The surface this antibody covers on a YcfA family protein from Hyphomicrobiales takes in one face of a helix, the strands beside it and several adjoining loops. It combines a patch of hydrophobic side chains, a stretch of exposed backbone and a scattering of charged residues, mostly basic. All structures and binding effects described here are computed, and none has been tested experimentally.

Target sequence: MPNLTAKELVRALERAGFVFQRQKGSHATFRHPETKRTTVVPFHSGDIKRPLLKMILLQAGLTEDDFVKFL

Starting antibody Fv: VH: QVQLQQSGPRLVRPSQTLSLTCAISGDSISNDRNFRSWIRQSPSRGLEWLGRTLVEFPSWNKYAVSVESRITVNPDTSRNQFTLQLNSVTPEDTALYYCARLGGEEDEENHFDYWGQGTLVTVSS VL: QSALTQPASVSGSPGQSITISCTGTSSNIGGGYSVHWYQQHPDKAPKVLLYEDSKRASGVSSRFSGSKSGNTASLTISGLQAEDQADYHCQSRDIYGNDVFGGGTKLTVL

Predicted complex (target, then binder):
Amino acid sequence: MPNLTAKELVRALERAGFVFQRQKGSHATFRHPETKRTTVVPFHSGDIKRPLLKMILLQAGLTEDDFVKFL
Amino acid sequence: QVQLQQSGPRLVRPSQTLSLTCAISGDSISNDRNFRSWIRQSPSRGLEWLGRTLVEFPSWNKYAVSVESRITVNPDTSRNQFTLQLNSVTPEDTALYYCARLGGEEDEENHFDYWGQGTLVTVSS
Amino acid sequence: QSALTQPASVSGSPGQSITISCTGTSSNIGGGYSVHWYQQHPDKAPKVLLYEDSKRASGVSSRFSGSKSGNTASLTISGLQAEDQADYHCQSRDIYGNDVFGGGTKLTVL
Repeated sequence: MPNLTAKELVRALERAGFVFQRQKGSHATFRHPETKRTTVVPFHSGDIKRPLLKMILLQAGLTEDDFVKFL
Repeated sequence: QVQLQQSGPRLVRPSQTLSLTCAISGDSISNDRNFRSWIRQSPSRGLEWLGRTLVEFPSWNKYAVSVESRITVNPDTSRNQFTLQLNSVTPEDTALYYCARLGGEEDEENHFDYWGQGTLVTVSS
Repeated sequence: QSALTQPASVSGSPGQSITISCTGTSSNIGGGYSVHWYQQHPDKAPKVLLYEDSKRASGVSSRFSGSKSGNTASLTISGLQAEDQADYHCQSRDIYGNDVFGGGTKLTVL
């Protein structure tokens, strides 16, 4: 799993079918219309820390193996 | 204080392009938290959301299905303004057009917190 | 038709309380999406009144309150005053990311 910026993570989530839903401060919520899963991405400069990335993918219902297909 | 000032022609003929400008003061169009939005109002349909755009994340842009094939919203960061272009207008597009900011403070979910003064556009022969 | 349903009009006398409903579906309000409320006086642009179901915008009187349950949000105005006479619009978001408005409610203060 490469290091990812918030922008790269968001692009991959969108390819996986997630849609931007709302923003609160620096946090953006994404939802998959079919699975109804949501996940929250902080959009900052720099790479997303590994523990945060794992939590974002878990909330999205994505394994790392599934996720890398959308990078 | 954030202010949105609208300008543009008030009469447009059918099949032409409606073009409106929204100038921003007290805020930057490049703010990655605040979407630039267009909403129109008519007696028959009330308020109708047309779309929202964000300079930093264009993939987050969204347009209403009813206009998505005809609408373009263009930022002009050098003038701190954005435009609405709605192509191929018909009399059904006659409405009071508002630009609006979809934004908020750090602990707030985004909402339409600032609105322009409105521009009544008539589409008629 | 509007994605959210509001009564076309509501009336009340000074000092009374009134409630304006805003009903959506499981694809918007019922899916847990926030409801925002806007007040619009004649010949004026809308102005945010409430956001996130019940939070008041800066400078908004505590006479305005909001709630949400299931598919329905409610705006309540207590101690009705003449200046409350205006149009009121609810707004939410749907599962596809569209912003959606109610049809608007004209409040008349008798």

Numbering runs sequentially along each chain, without an antibody numbering scheme. Antibody residues are labeled heavy-chain or light-chain, and all others belong to the target. Each variant is built on, and compared with, the current lead, which at first is the starting design.

The first variant carries heavy-chain E108R in CDR-H3, where the glutamate only grazes target Q23, K24 and G25. Predicted affinity falls. The model gives no reliable placement for the variant, so the arginine's contacts are unknown. Putting a longer, positive side chain near target K24 is a plausible liability.

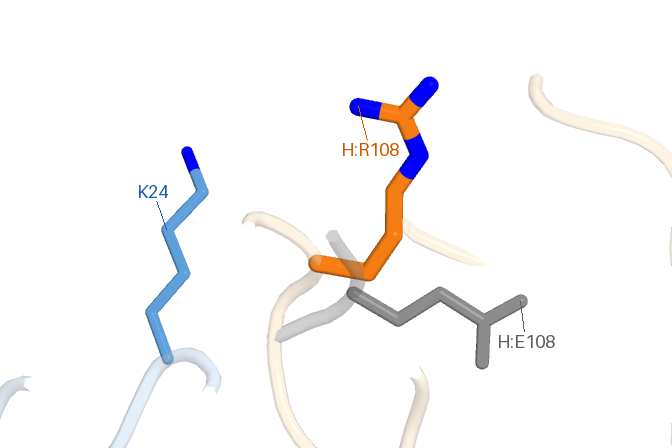
Heavy-chain E108R beside target K24, with the old side chain in gray, the new one in orange and the target in blue. The close-ups each come from a single predicted structure, whose polar contacts are dashed; the text follows the consensus of the predictions, so the two can differ.

Heavy-chain E108W replaces the same lightly contacting glutamate with tryptophan. This variant ranks far worse, and its binding geometry is also uncertain. Tryptophan is neutral, so charge repulsion cannot explain both results, whereas added bulk or the loss of the negative charge could.

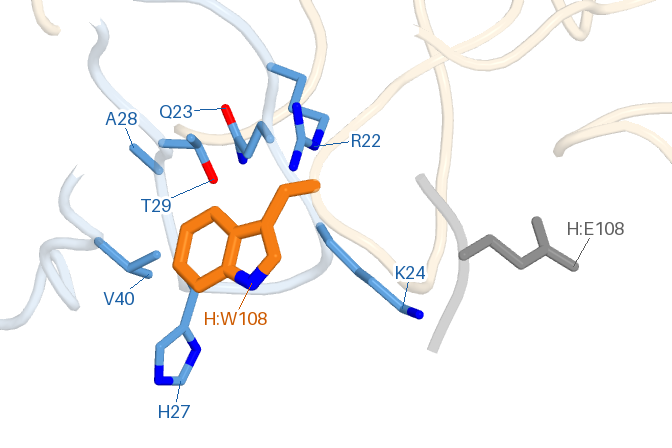
Heavy-chain E108W overlaid on the earlier design's pose, with target R22, Q23, K24, H27, A28, T29 and V40.

Light-chain G97S adds a small polar side chain in CDR-L3, where the glycine makes only marginal contact with target F20 and Q21. The mutation is strongly favored by the calculation, and the variant becomes the current lead. The serine hydrogen-bonds to the backbone of both residues and rests against Q21. Nearby, light-chain D94 gains a backbone hydrogen bond to Q21, while heavy-chain N110 stops packing against Q23. The likely benefit is a hydroxyl that satisfies exposed backbone groups on the target strand while taking up little room.

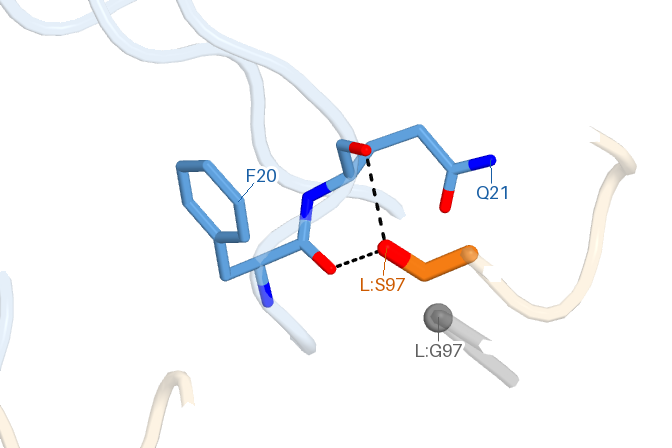
Light-chain G97S with target F20 and Q21.

In this new background, heavy-chain E108Y alters a residue whose backbone now hydrogen-bonds to that of target G25. The variant comes out far behind in the prediction. No dependable pose emerges, but the result again suggests that this part of the loop copes poorly with a larger side chain lacking the acidic group.

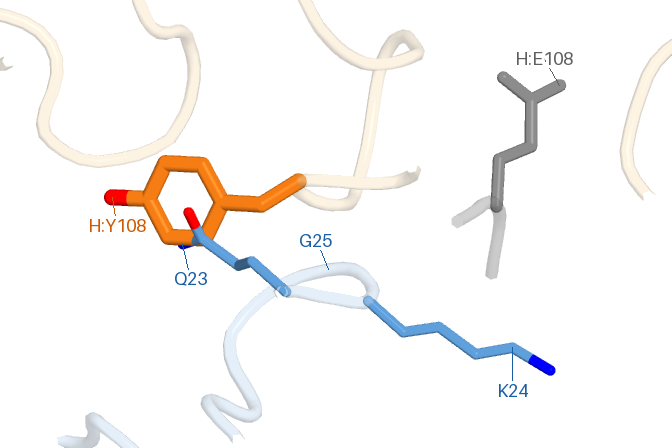
Heavy-chain E108Y overlaid on the earlier design's pose, with target Q23, K24 and G25.

Heavy-chain F57I changes a CDR-H2 phenylalanine that lies against target K7 and F43. Predicted affinity falls sharply. Isoleucine keeps the F43 contact but no longer reaches K7, and the salt bridge from heavy-chain E56 to K7 disappears, as do light-chain hydrogen bonds to Q21. New contacts with R22, Q23 and G25 do not compensate. The broad, flat ring probably spans the space between the lysine's hydrocarbon stem and F43 in a way that a shorter, branched side chain cannot.

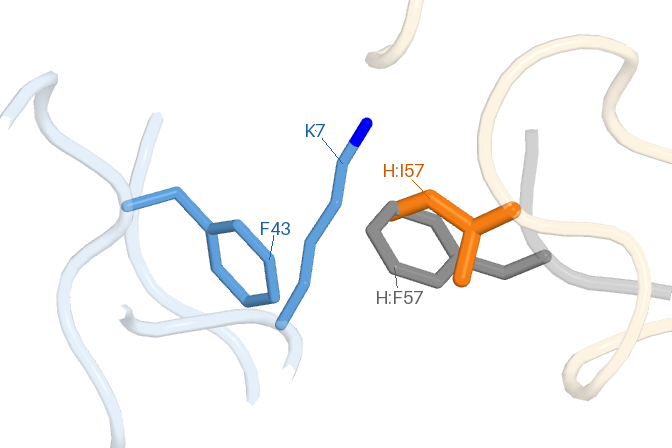
Heavy-chain F57I with target K7 and F43.

Further along CDR-H2, heavy-chain W60L replaces a tryptophan that covers target V10, F20, A28, F30 and F43 and hydrogen-bonds to E14. This variant ranks better and takes over as the current lead. Leucine gives up A28 and E14 but keeps the rest of the hydrophobic patch. Around it, heavy-chain R52 settles against F20, and the backbones of heavy-chain D32 and E56 gain hydrogen bonds to Q23 and K7, respectively, although some bonds to Q21 and G25 are lost. A smaller hydrophobe may let the neighboring residues seat more closely.

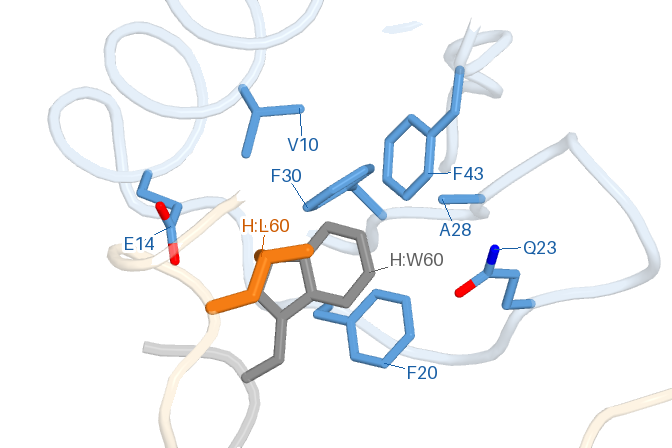
Heavy-chain W60L with target V10, E14, F20, Q23, A28, F30 and F43.

Heavy-chain E108Y now appears on the leucine-containing lead, where the glutamate once more just brushes target Q23, K24 and G25. It is computed to be highly unfavorable. The tyrosine makes only glancing contact with Q23. Heavy-chain N110 loses its backbone pairing and packing with Q23 and engages Q21 and R22 instead, while heavy-chain E109 gains a salt bridge to R22. This suggests that a residue with little direct contact can still matter by shaping how its loop meets the target.

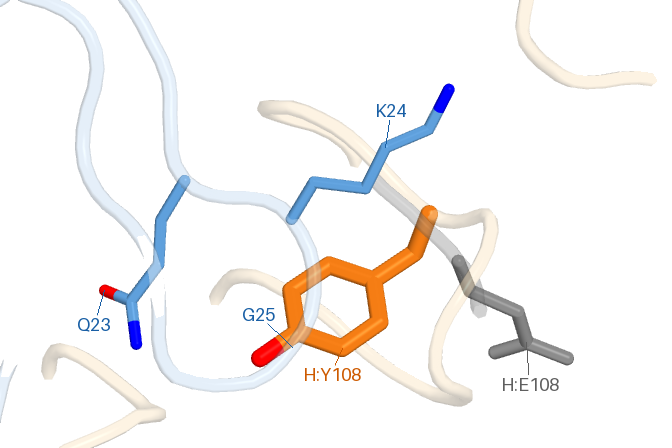
Heavy-chain E108Y with target Q23, K24 and G25.

Heavy-chain L54P puts proline into CDR-H2 in place of a leucine that skims target F43. The calculation disfavors it. The proline has no persistent contact with the target. So little contact is lost that the cost more likely comes from proline's restricted backbone, which could distort the loop.

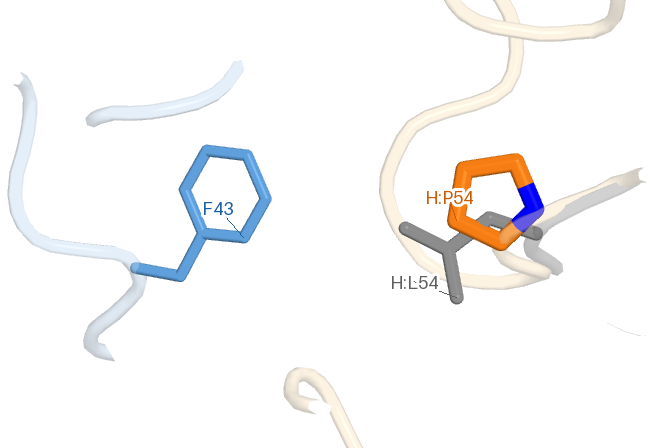
Heavy-chain L54P with target F43.

In CDR-H1, heavy-chain R33L replaces an arginine resting on target G25 and S26. Predicted affinity is essentially unchanged, and the current lead stays. Leucine contacts S26 and F43, and its backbone hydrogen-bonds to Q23 as the equivalent bond from heavy-chain D32 is lost. The contacts seem to trade evenly, with no evident need for the positive charge.

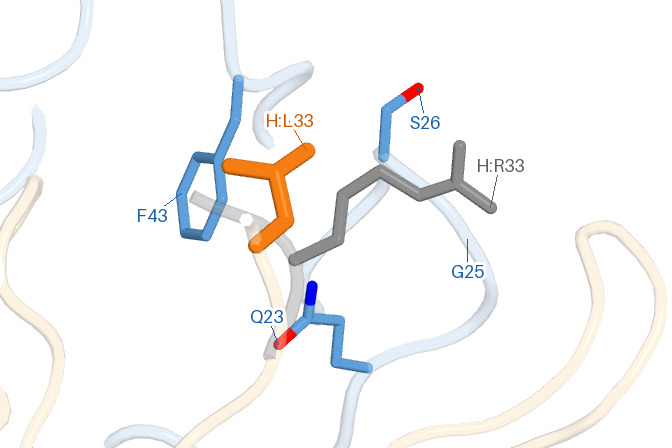
Heavy-chain R33L with target Q23, G25, S26 and F43.

The next variant pairs light-chain I95D with light-chain S97G. The isoleucine lightly touches target V19, R31 and P33, and the serine hydrogen-bonds to the backbone of F20. The pair comes out level in the prediction and is not kept. The aspartate forms a salt bridge with R31 and packs against P33, while the glycine loses the bond to F20. Given the earlier result for serine, a useful salt bridge may be offsetting a costly reversion, but the aspartate is not tested alone.

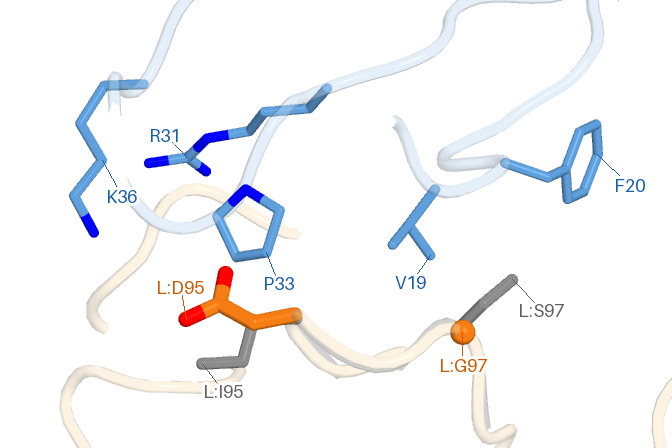
Light-chain I95D and S97G with target V19, F20, R31, P33 and K36.

Heavy-chain D32N neutralizes a CDR-H1 aspartate whose backbone hydrogen-bonds to target Q23. It ranks about the same, leaving the current lead in place. Asparagine keeps that bond and adds one to the backbone of F43, but heavy-chain E56 loses its salt bridge and hydrogen bond to K7. The gain and the losses may cancel.

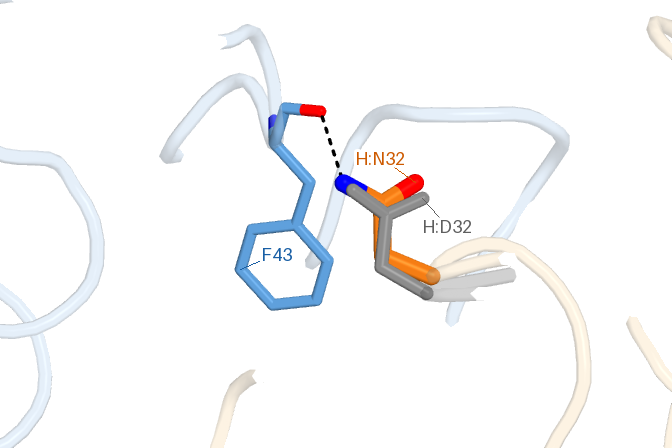
Heavy-chain D32N with target F43.

Heavy-chain R33V substitutes a short, branched side chain for the arginine lying over target G25 and S26. The calculation shows no real preference, and the mutation is not carried forward. Valine retains both contacts and, like leucine, takes over the backbone hydrogen bond to Q23 from heavy-chain D32, amid mixed gains and losses elsewhere. The position appears to tolerate quite different side chains.

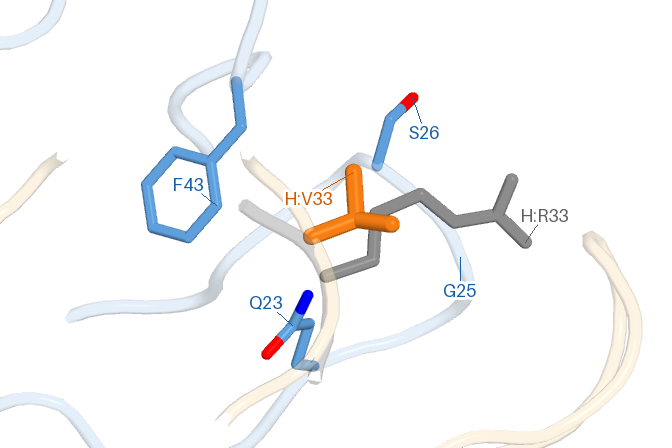
Heavy-chain R33V with target Q23, G25, S26 and F43.

Heavy-chain S59K changes a CDR-H2 serine that hydrogen-bonds to E14 on the target helix. The variant comes out behind in the prediction. Although lysine could in principle pair with E14, the model lays it against R11 and the hydrogen bond is gone. It is probably too long to take the serine's place, and it brings positive charge close to an arginine.

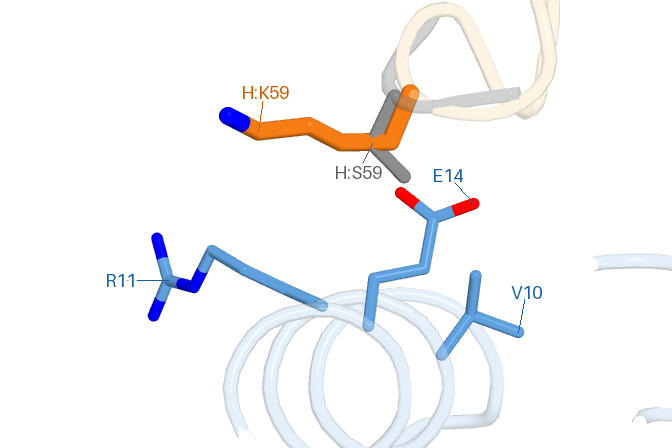
Heavy-chain S59K with target V10, R11 and E14.

Light-chain R93S shortens a CDR-L3 arginine that hydrogen-bonds to the backbone of target Q21. Predicted affinity holds steady, and the current lead is retained. The serine makes no lasting contact with the target. The contacts do not explain why losing this bond costs so little.

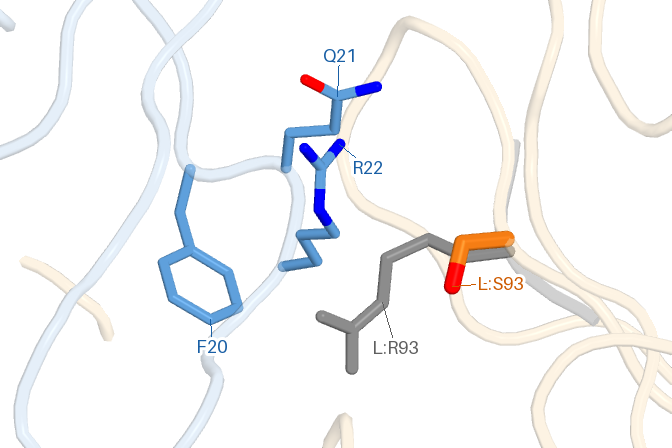
Light-chain R93S with target F20, Q21 and R22.

Heavy-chain D32I and heavy-chain R36W come together in CDR-H1. The aspartate bonds to target Q23 through its backbone, and the arginine has no consistent target contact. Predicted affinity rises, and both mutations enter the current lead. Isoleucine preserves the Q23 bond and adds packing against F43, while the tryptophan, like the arginine, forms no stable contact with the target. Extra hydrophobic coverage of F43 is a plausible reason, but the tryptophan could act within the antibody, so neither mutation can be credited alone.

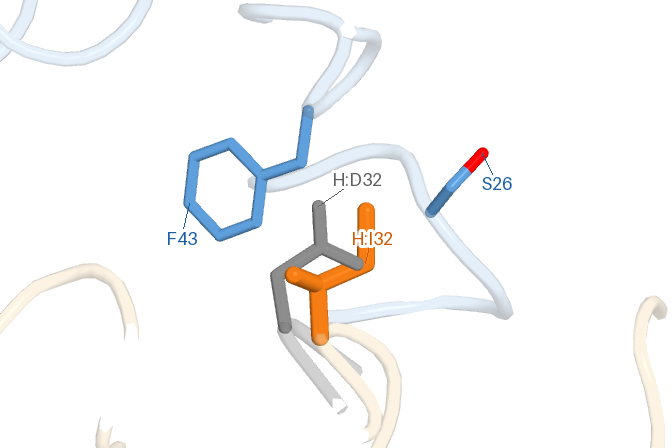
Heavy-chain D32I with target S26 and F43.

Heavy-chain S59W places a large aromatic residue where the serine touches target R11 and hydrogen-bonds to E14. It is strongly disfavored by the calculation. Tryptophan spreads across K7, V10, R11 and E14, but the hydrogen bond is lost. Heavy-chain L60 also loses contact with F43, and heavy-chain E56 its backbone bond to K7. As with lysine, a large side chain seems a poor substitute for a short polar contact, and here it may also push its neighbors off the target.

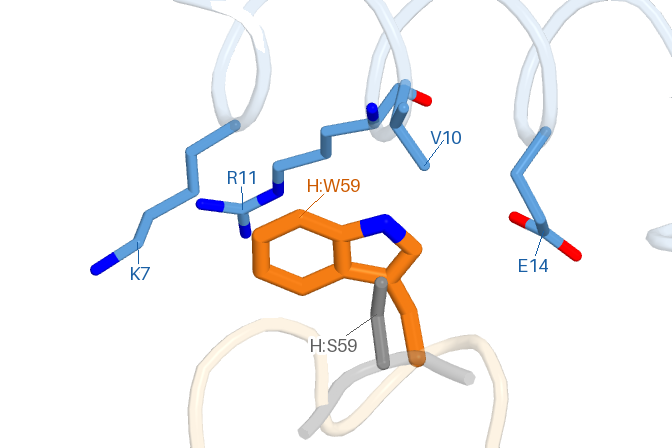
Heavy-chain S59W with target K7, V10, R11 and E14.

The best design of the series therefore carries light-chain G97S with heavy-chain W60L, D32I and R36W. It ranks far better than the starting design in the prediction, and its interface is modeled with confidence.

Final antibody Fv: VH: QVQLQQSGPRLVRPSQTLSLTCAISGDSISNIRNFWSWIRQSPSRGLEWLGRTLVEFPSLNKYAVSVESRITVNPDTSRNQFTLQLNSVTPEDTALYYCARLGGEEDEENHFDYWGQGTLVTVSS VL: QSALTQPASVSGSPGQSITISCTGTSSNIGGGYSVHWYQQHPDKAPKVLLYEDSKRASGVSSRFSGSKSGNTASLTISGLQAEDQADYHCQSRDIYSNDVFGGGTKLTVL

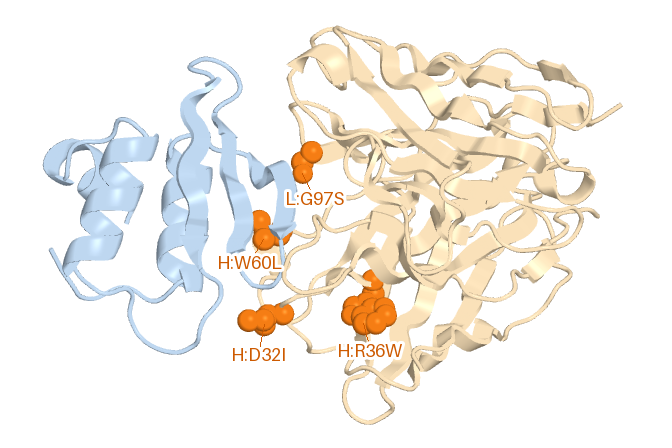
The whole final complex, with the target in pale blue, the antibody in pale orange and the side chains that differ from the start as orange spheres.

The predictions favor a binder that covers the target's hydrophobic patch of V10, F20, F30 and F43 with side chains of the appropriate shape. That means an aromatic ring at heavy-chain 57, reaching from K7 to F43, and leucine in preference to tryptophan at heavy-chain 60. Isoleucine at heavy-chain 32 extends this coverage, though it is favored only as part of a pair with tryptophan at heavy-chain 36.

Around the patch, the predictions favor small hydrogen-bonding residues: serine at heavy-chain 59 for target E14, and serine at light-chain 97 for the strand backbone at F20. They also favor keeping glutamate at heavy-chain 108, between heavy-chain E106 and N110, which pair with the target backbone at G25 and Q23. In the final model, heavy-chain E56 and light-chain E52 form salt bridges to K7 and K24, though neither is varied here.

Heavy-chain 33 and light-chain 93 accept the substitutions tried with little predicted effect. The changes to avoid, by the same calculations, are large or positive side chains at heavy-chain 59 and 108, loss of the ring at heavy-chain 57, and proline at heavy-chain 54.